Target, a YjeF C-terminal domain-containing protein from Bacteroidota: MIIDADALNILAMQHNWTTLVPSGALLTPHPGEFARLAGPFANGYEEWESQRQLSIRSQTYIALKRAFTSMTTPDGERYFNSTGNPGMATAGSGDVLTGILAACLSQGYAAKDALLLGVYLHGLAGDLALSAQGGQNIIAGSIIAYIQKAYATLLP

Starting design, an 88-residue minibinder: MMEIYFILSPEKMKRLKEAIKRSGSDDSDDDKVKKVVLKFLKRIIEDYVDNGFDDLDPLEEAIERLEKKEADVEFKSDTILEFTIPKA

Backbone model:
């Protein structure tokens, strides 16, 4: 199960919402959505540690979408993704990510691997699209066009 | 103990491995990997500051520990670096 966008906002309105989310769910909040789920935060450390603790407490995978997406696991691991560029901040970019994650899960990847791979591929596809067009704003259709090429760079 | 995993692009990982190959020294290898992690940590802190957070002490401590050679950085895979700060 992948929970994103308006679903995260609706979930944040529920008392004890962590009991409503199945174990192993993928949560993909941007910072505003995350603040509604777990905030407010007085400082960066509170957000940083709240993300990890929430993954542990709710047994979920959380990808907090920033310039360097922070991913936390039910076991308390933390990953930072370095693929992607600012030009990807366009309408539909998050929907493309959700689609990539869903495709990984449908192909049989475990939740952790689906999250790590999907976020990585999304950013890499955006980086390849940026390089190809020589510009800055990368529409969702351009990200989609480069997903298969991005995946091919990981194969021997 | 703090463990952080950094997932690097294929291009960045390739550049790192080529820089290590050119140096030909084991001690030089550790320094090059540590420089990559240091740069990444600083960029993460900059992103948090740009988004209105004044304080991200864990990463600032991680930078200090790395500069004092009190932290370990290792290749976890072809795309992942593992950063570890021992508790003691």
């Amino acid at each position: 199960m992948i929970i994103d966008a308006d679903a995260l906002n609706i979930l944040a309105m529920q008392h004890n919402w962590t009991t409503l989310v199945p174990s192993g769910a993928l949560l993909t909040p941007h910072p505003g959505e995350f603040a509604r789920l777990a905030g407010p935060f007085a400082n960066g450390y509170e957000e940083w540690e709240s993300q990890r603790q929430l993954s542990i407490r709710s047994q979920t995978y959380i990808a907090l979408k920033r310039a360097f997406t922070s991913m936390t696991t039910p076991d308390g691991e933390r990953y930072f993704n370095s693929t992607g560029n600012p030009g990807m901040a366009t309408a539909g970019s998050g929907d493309v990510l959700t689609g990539i994650l869903a495709a990984c899960l449908s192909q049989g990847y475990a939740a952790k691997d689906a999250l790590l791979l999907g976020v990585y591929l999304h950013g890499l596809a955006g980086d390849l699209a940026l390089s190809a067009q020589g510009g800055q704003n990368i529409i969702a259709g351009s990200i989609i066009a480069y997903i298969q090429k991005a995946y091919a760079t990981l194969l021997p | 103990m703090m463990e952080i995993y950094f997932i690097l692009s294929p291009e960045k990982m390739k550049r790192l491995k080529e820089a290590i190959k050119r140096s030909g020294s084991d001690d030089s290898d550790d320094d090059k990997v540590k420089k990559v992690v240091l740069k990444f940590l600083k960029r993460i802190i900059e992103d948090y500051v740009d988004n209105g957070f004044d304080d991200l002490d864990p990463l600032e401590e991680a930078i200090e520990r790395l500069e004092k050679k009190e932290a370990d950085v290792e290749f976890k895979s072809d795309t992942i670096l593992e950063f570890t700060i021992p508790k003691a």

The binder's first strand pairs with the target strand running from Arg78 through Phe80, continuing to Ser82. Its second helix lies against the target loop bearing Arg66, Ala67 and Phe68. The following loop and third helix meet the target helix bearing Gly44, Tyr45 and Trp48. All structures and binding outcomes here are computed, not measured.

Each mutant carries one new binder edit and is compared with the working design, the best so far.

Q: What does changing phenylalanine 6 to methionine do?

A: Predicted affinity falls. The first-strand ring packs against target Phe80, which methionine only grazes. A flexible chain may be a poorer partner for that aromatic surface. Phenylalanine stays.

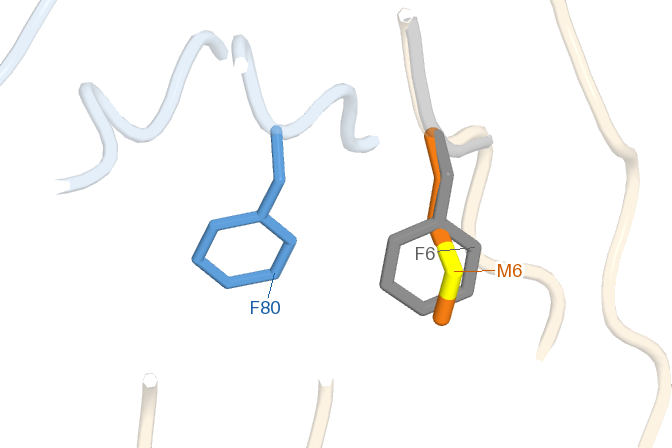
Phenylalanine 6 to methionine beside target Phe80, with the old side chain gray, the new one orange and target residues blue, as in all close-ups. Only one of the repeated predictions is pictured each time, with dashes for its possible hydrogen bonds; a bond that most other predictions lack is treated as absent in the text.

Q: How does tyrosine 5 to valine fare?

A: Predicted binding is essentially unchanged, and the edit is not kept. Valine preserves the backbone hydrogen bonds to target Arg78 and Phe80 and the packing on Tyr79, but loses Glu77. The pose shifts, trading other contacts. Strand pairing may matter more here than the ring.

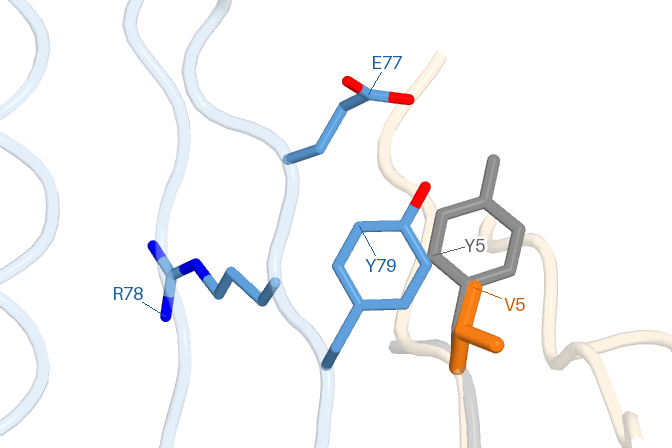
Tyrosine 5 to valine, with target Glu77, Arg78 and Tyr79.

Q: What about aspartate 55 to glycine?

A: This mutant is predicted to bind more tightly and becomes the working design. Aspartate, in the loop before the third helix, makes backbone hydrogen bonds with target Gly44 and Tyr45, whereas glycine hardly reaches Gly44. Losing contacts does not explain a gain. Perhaps the loop benefits from flexibility, or from shedding a negative charge near target Glu47.

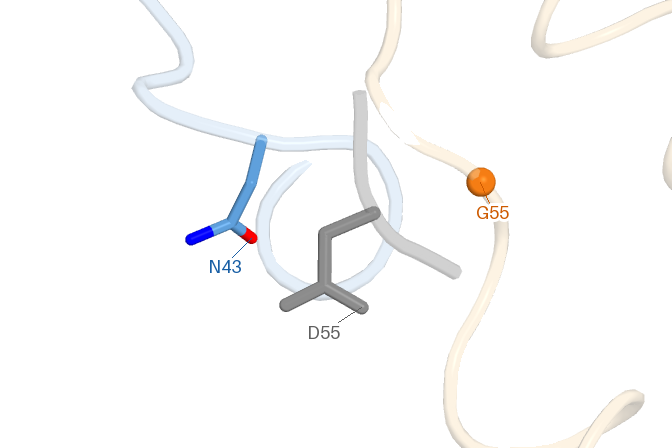
Aspartate 55 to glycine, near target Asn43.

Q: What follows from leucine 59 to valine?

A: The edit is predicted to be harmful, so leucine stays. Both side chains pack on target Trp48 from the third helix, leaving no lost contact to blame. Valine is shorter and less suited to helices, and either property could count.

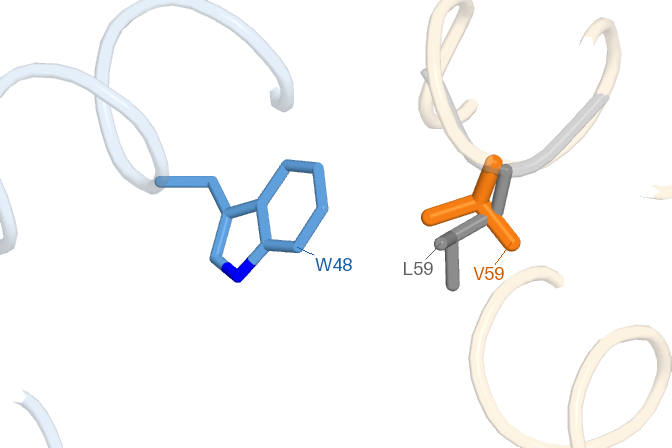
Leucine 59 to valine, with target Trp48.

Q: What happens with phenylalanine 53 to glutamine?

A: The mutant is predicted to bind more weakly and is dropped. The loop's ring packs on target Asn43, Gly44 and Glu47. Glutamine keeps Gly44 and forms hydrogen bonds to Glu47 and Arg66, while binder Asp47 loses its salt bridge to that arginine. The new polar bonds apparently do not repay the lost packing and ion pair.

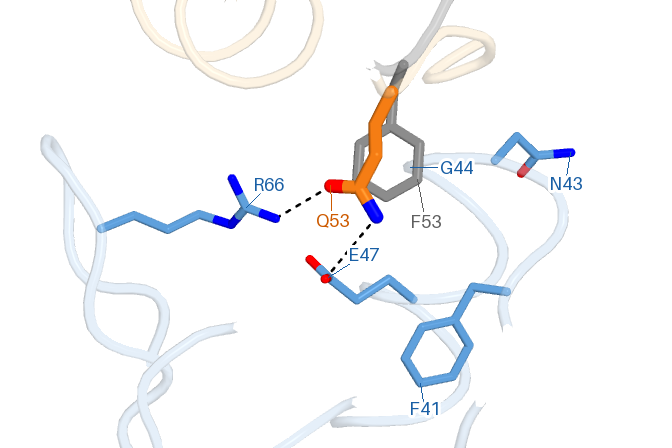
Phenylalanine 53 to glutamine, with target Phe41, Asn43, Gly44, Glu47 and Arg66.

Q: How does phenylalanine 6 to methionine do with Gly55 in place?

A: Predicted affinity holds steady, and the edit is not adopted. Methionine again gives up most of the contact with target Phe80, but binder Phe53 now picks up target Phe41. That may compensate, and the cost of losing this ring seems to depend on context.

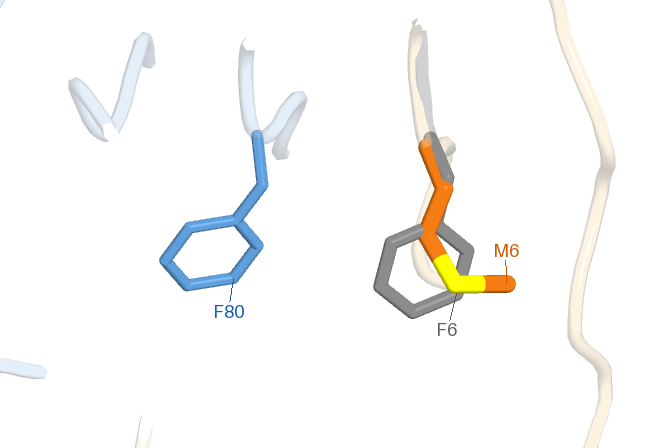
Phenylalanine 6 to methionine, with target Phe80.

Q: What is the effect of arginine 43 to glycine?

A: It is predicted to be harmless, though with no gain it is not kept. Arginine, on the second helix, packs on target Phe68, and glycine makes no lasting contact. The pose shifts and binder Tyr48 takes up target Ala67 and Phe68, possibly making up the loss.

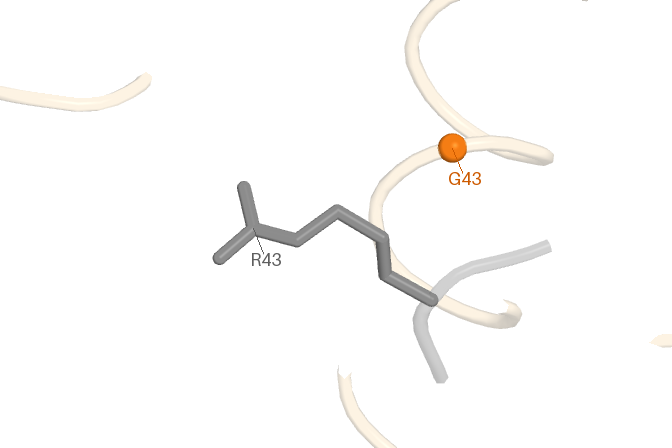
Arginine 43 to glycine, with the old binder laid onto the new pose and no target residue near enough to draw.

Q: And proline 58 to valine?

A: The mutant scores level with the working design in the prediction, and proline stays. This third-helix residue packs on target Tyr45 and Trp48. In a shifted pose, valine keeps Trp48 and exchanges Tyr45 for Gly44 and Phe80. Either compact nonpolar side chain seems to serve.

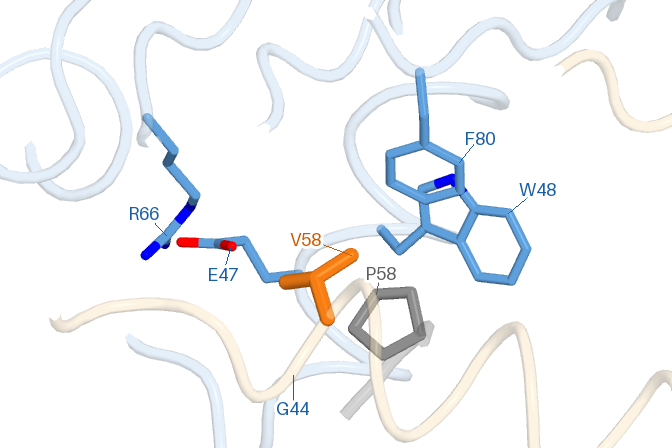
Proline 58 to valine, with the old binder laid onto the new pose, among target Gly44, Glu47, Trp48, Arg66 and Phe80.

Q: What comes of isoleucine 7 to tryptophan?

A: Predicted affinity falls, and the edit is discarded. Isoleucine, on the first strand, packs among target Tyr79, Leu116 and Tyr120. Tryptophan retains the backbone hydrogen bonds to Phe80 and Ser82 but loses the Tyr79 packing. Its broad, rigid ring may fit this hydrophobic patch poorly.

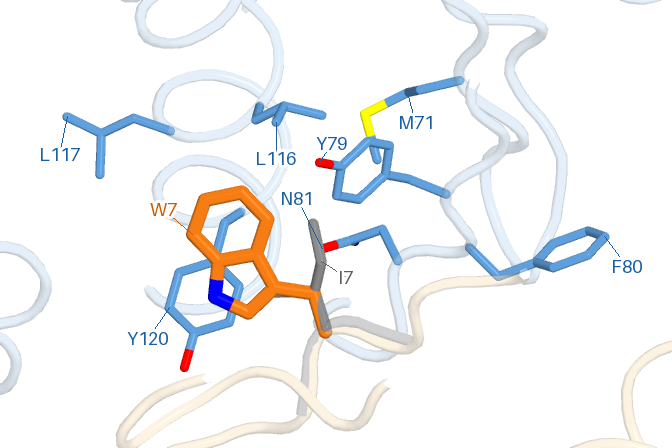
Isoleucine 7 to tryptophan, with target residues including Tyr79, Leu116 and Tyr120.

Q: What comes of isoleucine 7 to leucine?

A: Predicted affinity rises, and leucine joins Gly55 in the working design. The backbone bonds persist, and the side chain packs on target Asn81 and Tyr120, giving up Tyr79 and Leu116. Binder Phe53 also gains target Phe41. Since both replacements lose Tyr79, that loss alone cannot explain tryptophan's result. Size and branching are likelier to decide the fit.

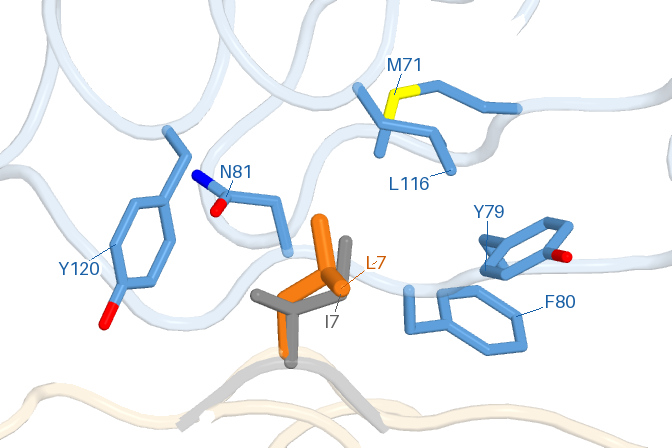
Isoleucine 7 to leucine, with target residues including Tyr79, Asn81, Leu116 and Tyr120.

Q: How does isoleucine 44 to lysine fare?

A: The edit is predicted to be helpful and is carried forward. Isoleucine, on the second helix, packs on target Phe68 and Phe80. Lysine keeps Phe68 and forms hydrogen bonds to the backbone of target Ser82 and Gly84. Its hydrocarbon stem can lie against a ring while its amine reaches carbonyl oxygens, which plausibly suits this mixed surface.

The pose also shifts. Binder Leu41 and Ile45 now pack on target Phe68 in place of binder Phe40 and Arg43, so the benefit may extend beyond lysine's own bonds.

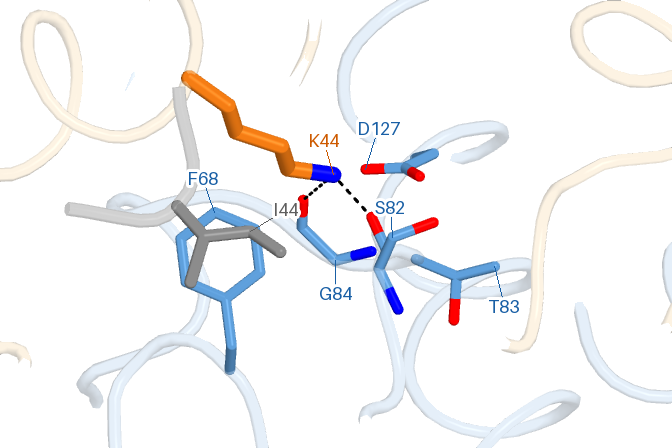
Isoleucine 44 to lysine, with the old binder laid onto the new pose, among target Phe68, Ser82, Thr83, Gly84 and Asp127.

Q: What does phenylalanine 53 to glutamine do in this pose?

A: Predicted affinity falls sharply, so phenylalanine stays. The ring now rests on target Pro86 and Ala89, and glutamine holds only Pro86. Elsewhere, binder Tyr5, Leu7 and Phe40 lose target Arg78, Asn81 and Ser82, respectively, while binder Tyr48 gains a hydrogen bond to the target's Gly84 backbone. Both poses appear to prefer a large nonpolar side chain here.

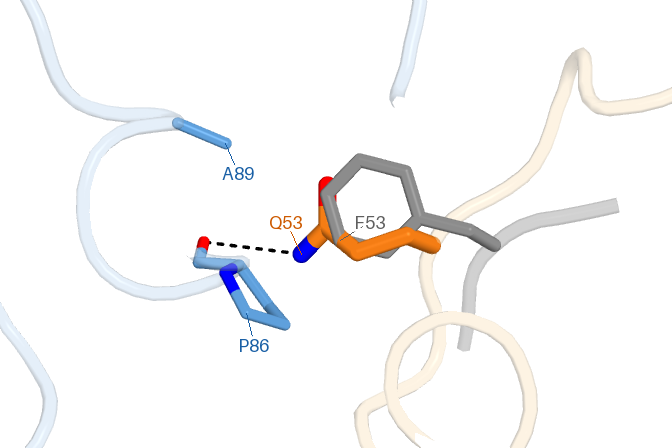
Phenylalanine 53 to glutamine, with target Pro86 and Ala89.

Q: What about proline 58 to valine on the current working design?

A: Predicted binding is about the same, and the edit is left out. Proline now packs on target Trp48, Ser70 and Phe80. Valine keeps both aromatics and swaps Ser70 for Gly44 and Glu47, while binder Asp57 loses its packing on target Gly44 and its hydrogen bond to Arg66. The exchanges seem to cancel.

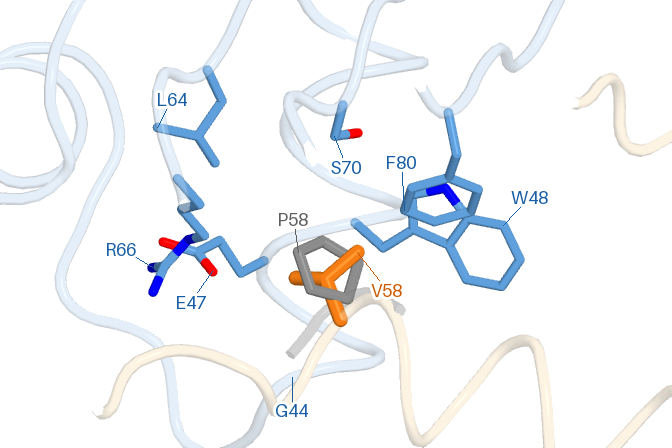
Proline 58 to valine, with target residues including Gly44, Glu47, Trp48, Ser70 and Phe80.

Q: What happens with isoleucine 45 to valine?

A: The mutant is predicted to bind much more weakly and is set aside. Isoleucine packs on target Phe68 from the second helix, but valine, one carbon smaller, scarcely reaches it. Binder Tyr5, Leu7 and Phe40 lose the same contacts as in the latest glutamine mutant. The extra reach may help seat the whole helix.

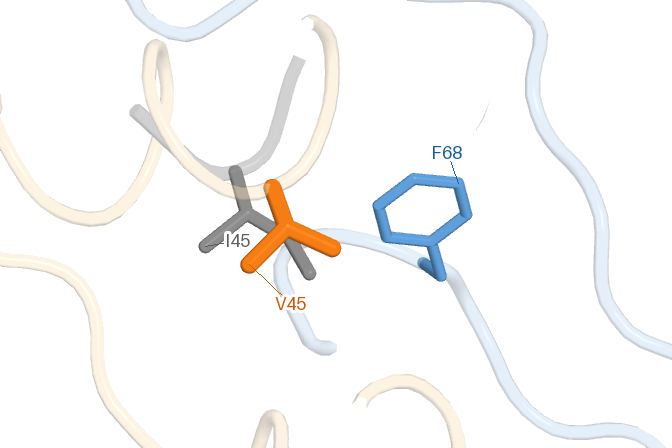
Isoleucine 45 to valine, with target Phe68.

Q: What is the effect of lysine 44 to arginine?

A: In the prediction it scores far below the working design, and lysine stays. Arginine still packs on target Phe68 and bonds to the backbone of Ser82 and Gly84, so its own contacts do not explain the drop. Binder Tyr5, Leu7 and Phe40 again lose those contacts. The bulkier, flat guanidinium group may nudge the binder out of place.

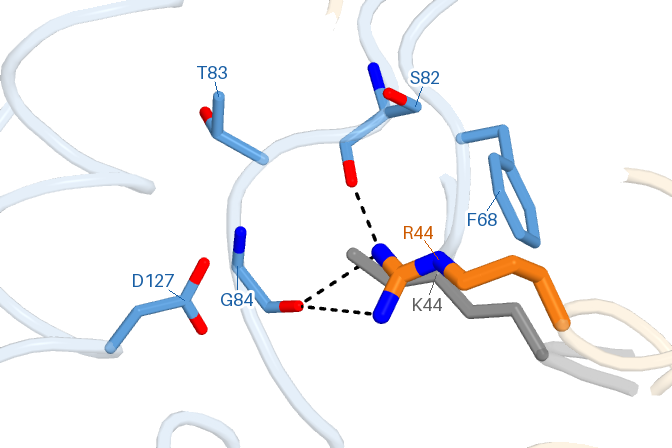
Lysine 44 to arginine, with target Phe68, Ser82, Thr83, Gly84 and Asp127.

The best design overall combines isoleucine 7 to leucine, isoleucine 44 to lysine and aspartate 55 to glycine. It is predicted to bind much more tightly than the starting design, with a confidently modelled interface.

Final sequence: MMEIYFLLSPEKMKRLKEAIKRSGSDDSDDDKVKKVVLKFLKRKIEDYVDNGFDGLDPLEEAIERLEKKEADVEFKSDTILEFTIPKA

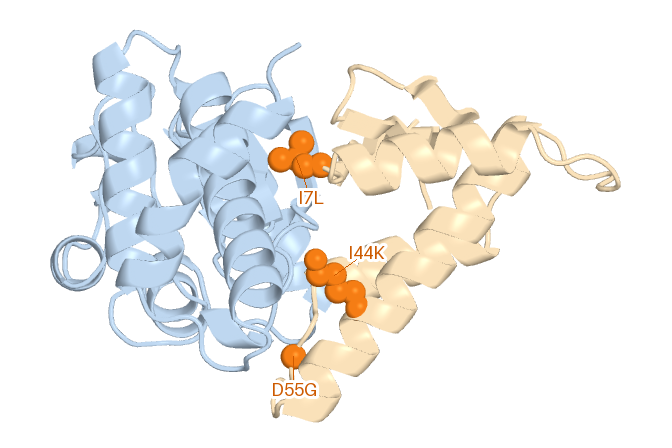
The final complex, with the target pale blue, the binder pale orange and side chains that differ from the start shown as orange spheres.

For this target, the predictions favor a binder strand whose positions 5 and 7 pair with the backbone at target Arg78, Phe80 and Ser82. Binder Phe6 covers target Phe80, and a medium-sized leucine at position 7 fits against target Asn81 and Tyr120, with Leu116 also in contact in the final model.

On the second helix, they favor lysine at position 44 to reach the target's Ser82 and Gly84 backbone, and isoleucine at 45 against target Phe68. Further along, they favor phenylalanine at 53 over target Pro86 and Ala89, glycine at 55, and leucine at 59, which ends up against target Phe68 and Phe80. Binder position 58 accepts proline or valine, and positions 5 and 43 tolerate smaller residues in the earlier pose.

The binder changes they advise against are tryptophan at 7, glutamine at 53, valine at 45 or 59, and arginine at 44, even though it keeps lysine's charge and contacts.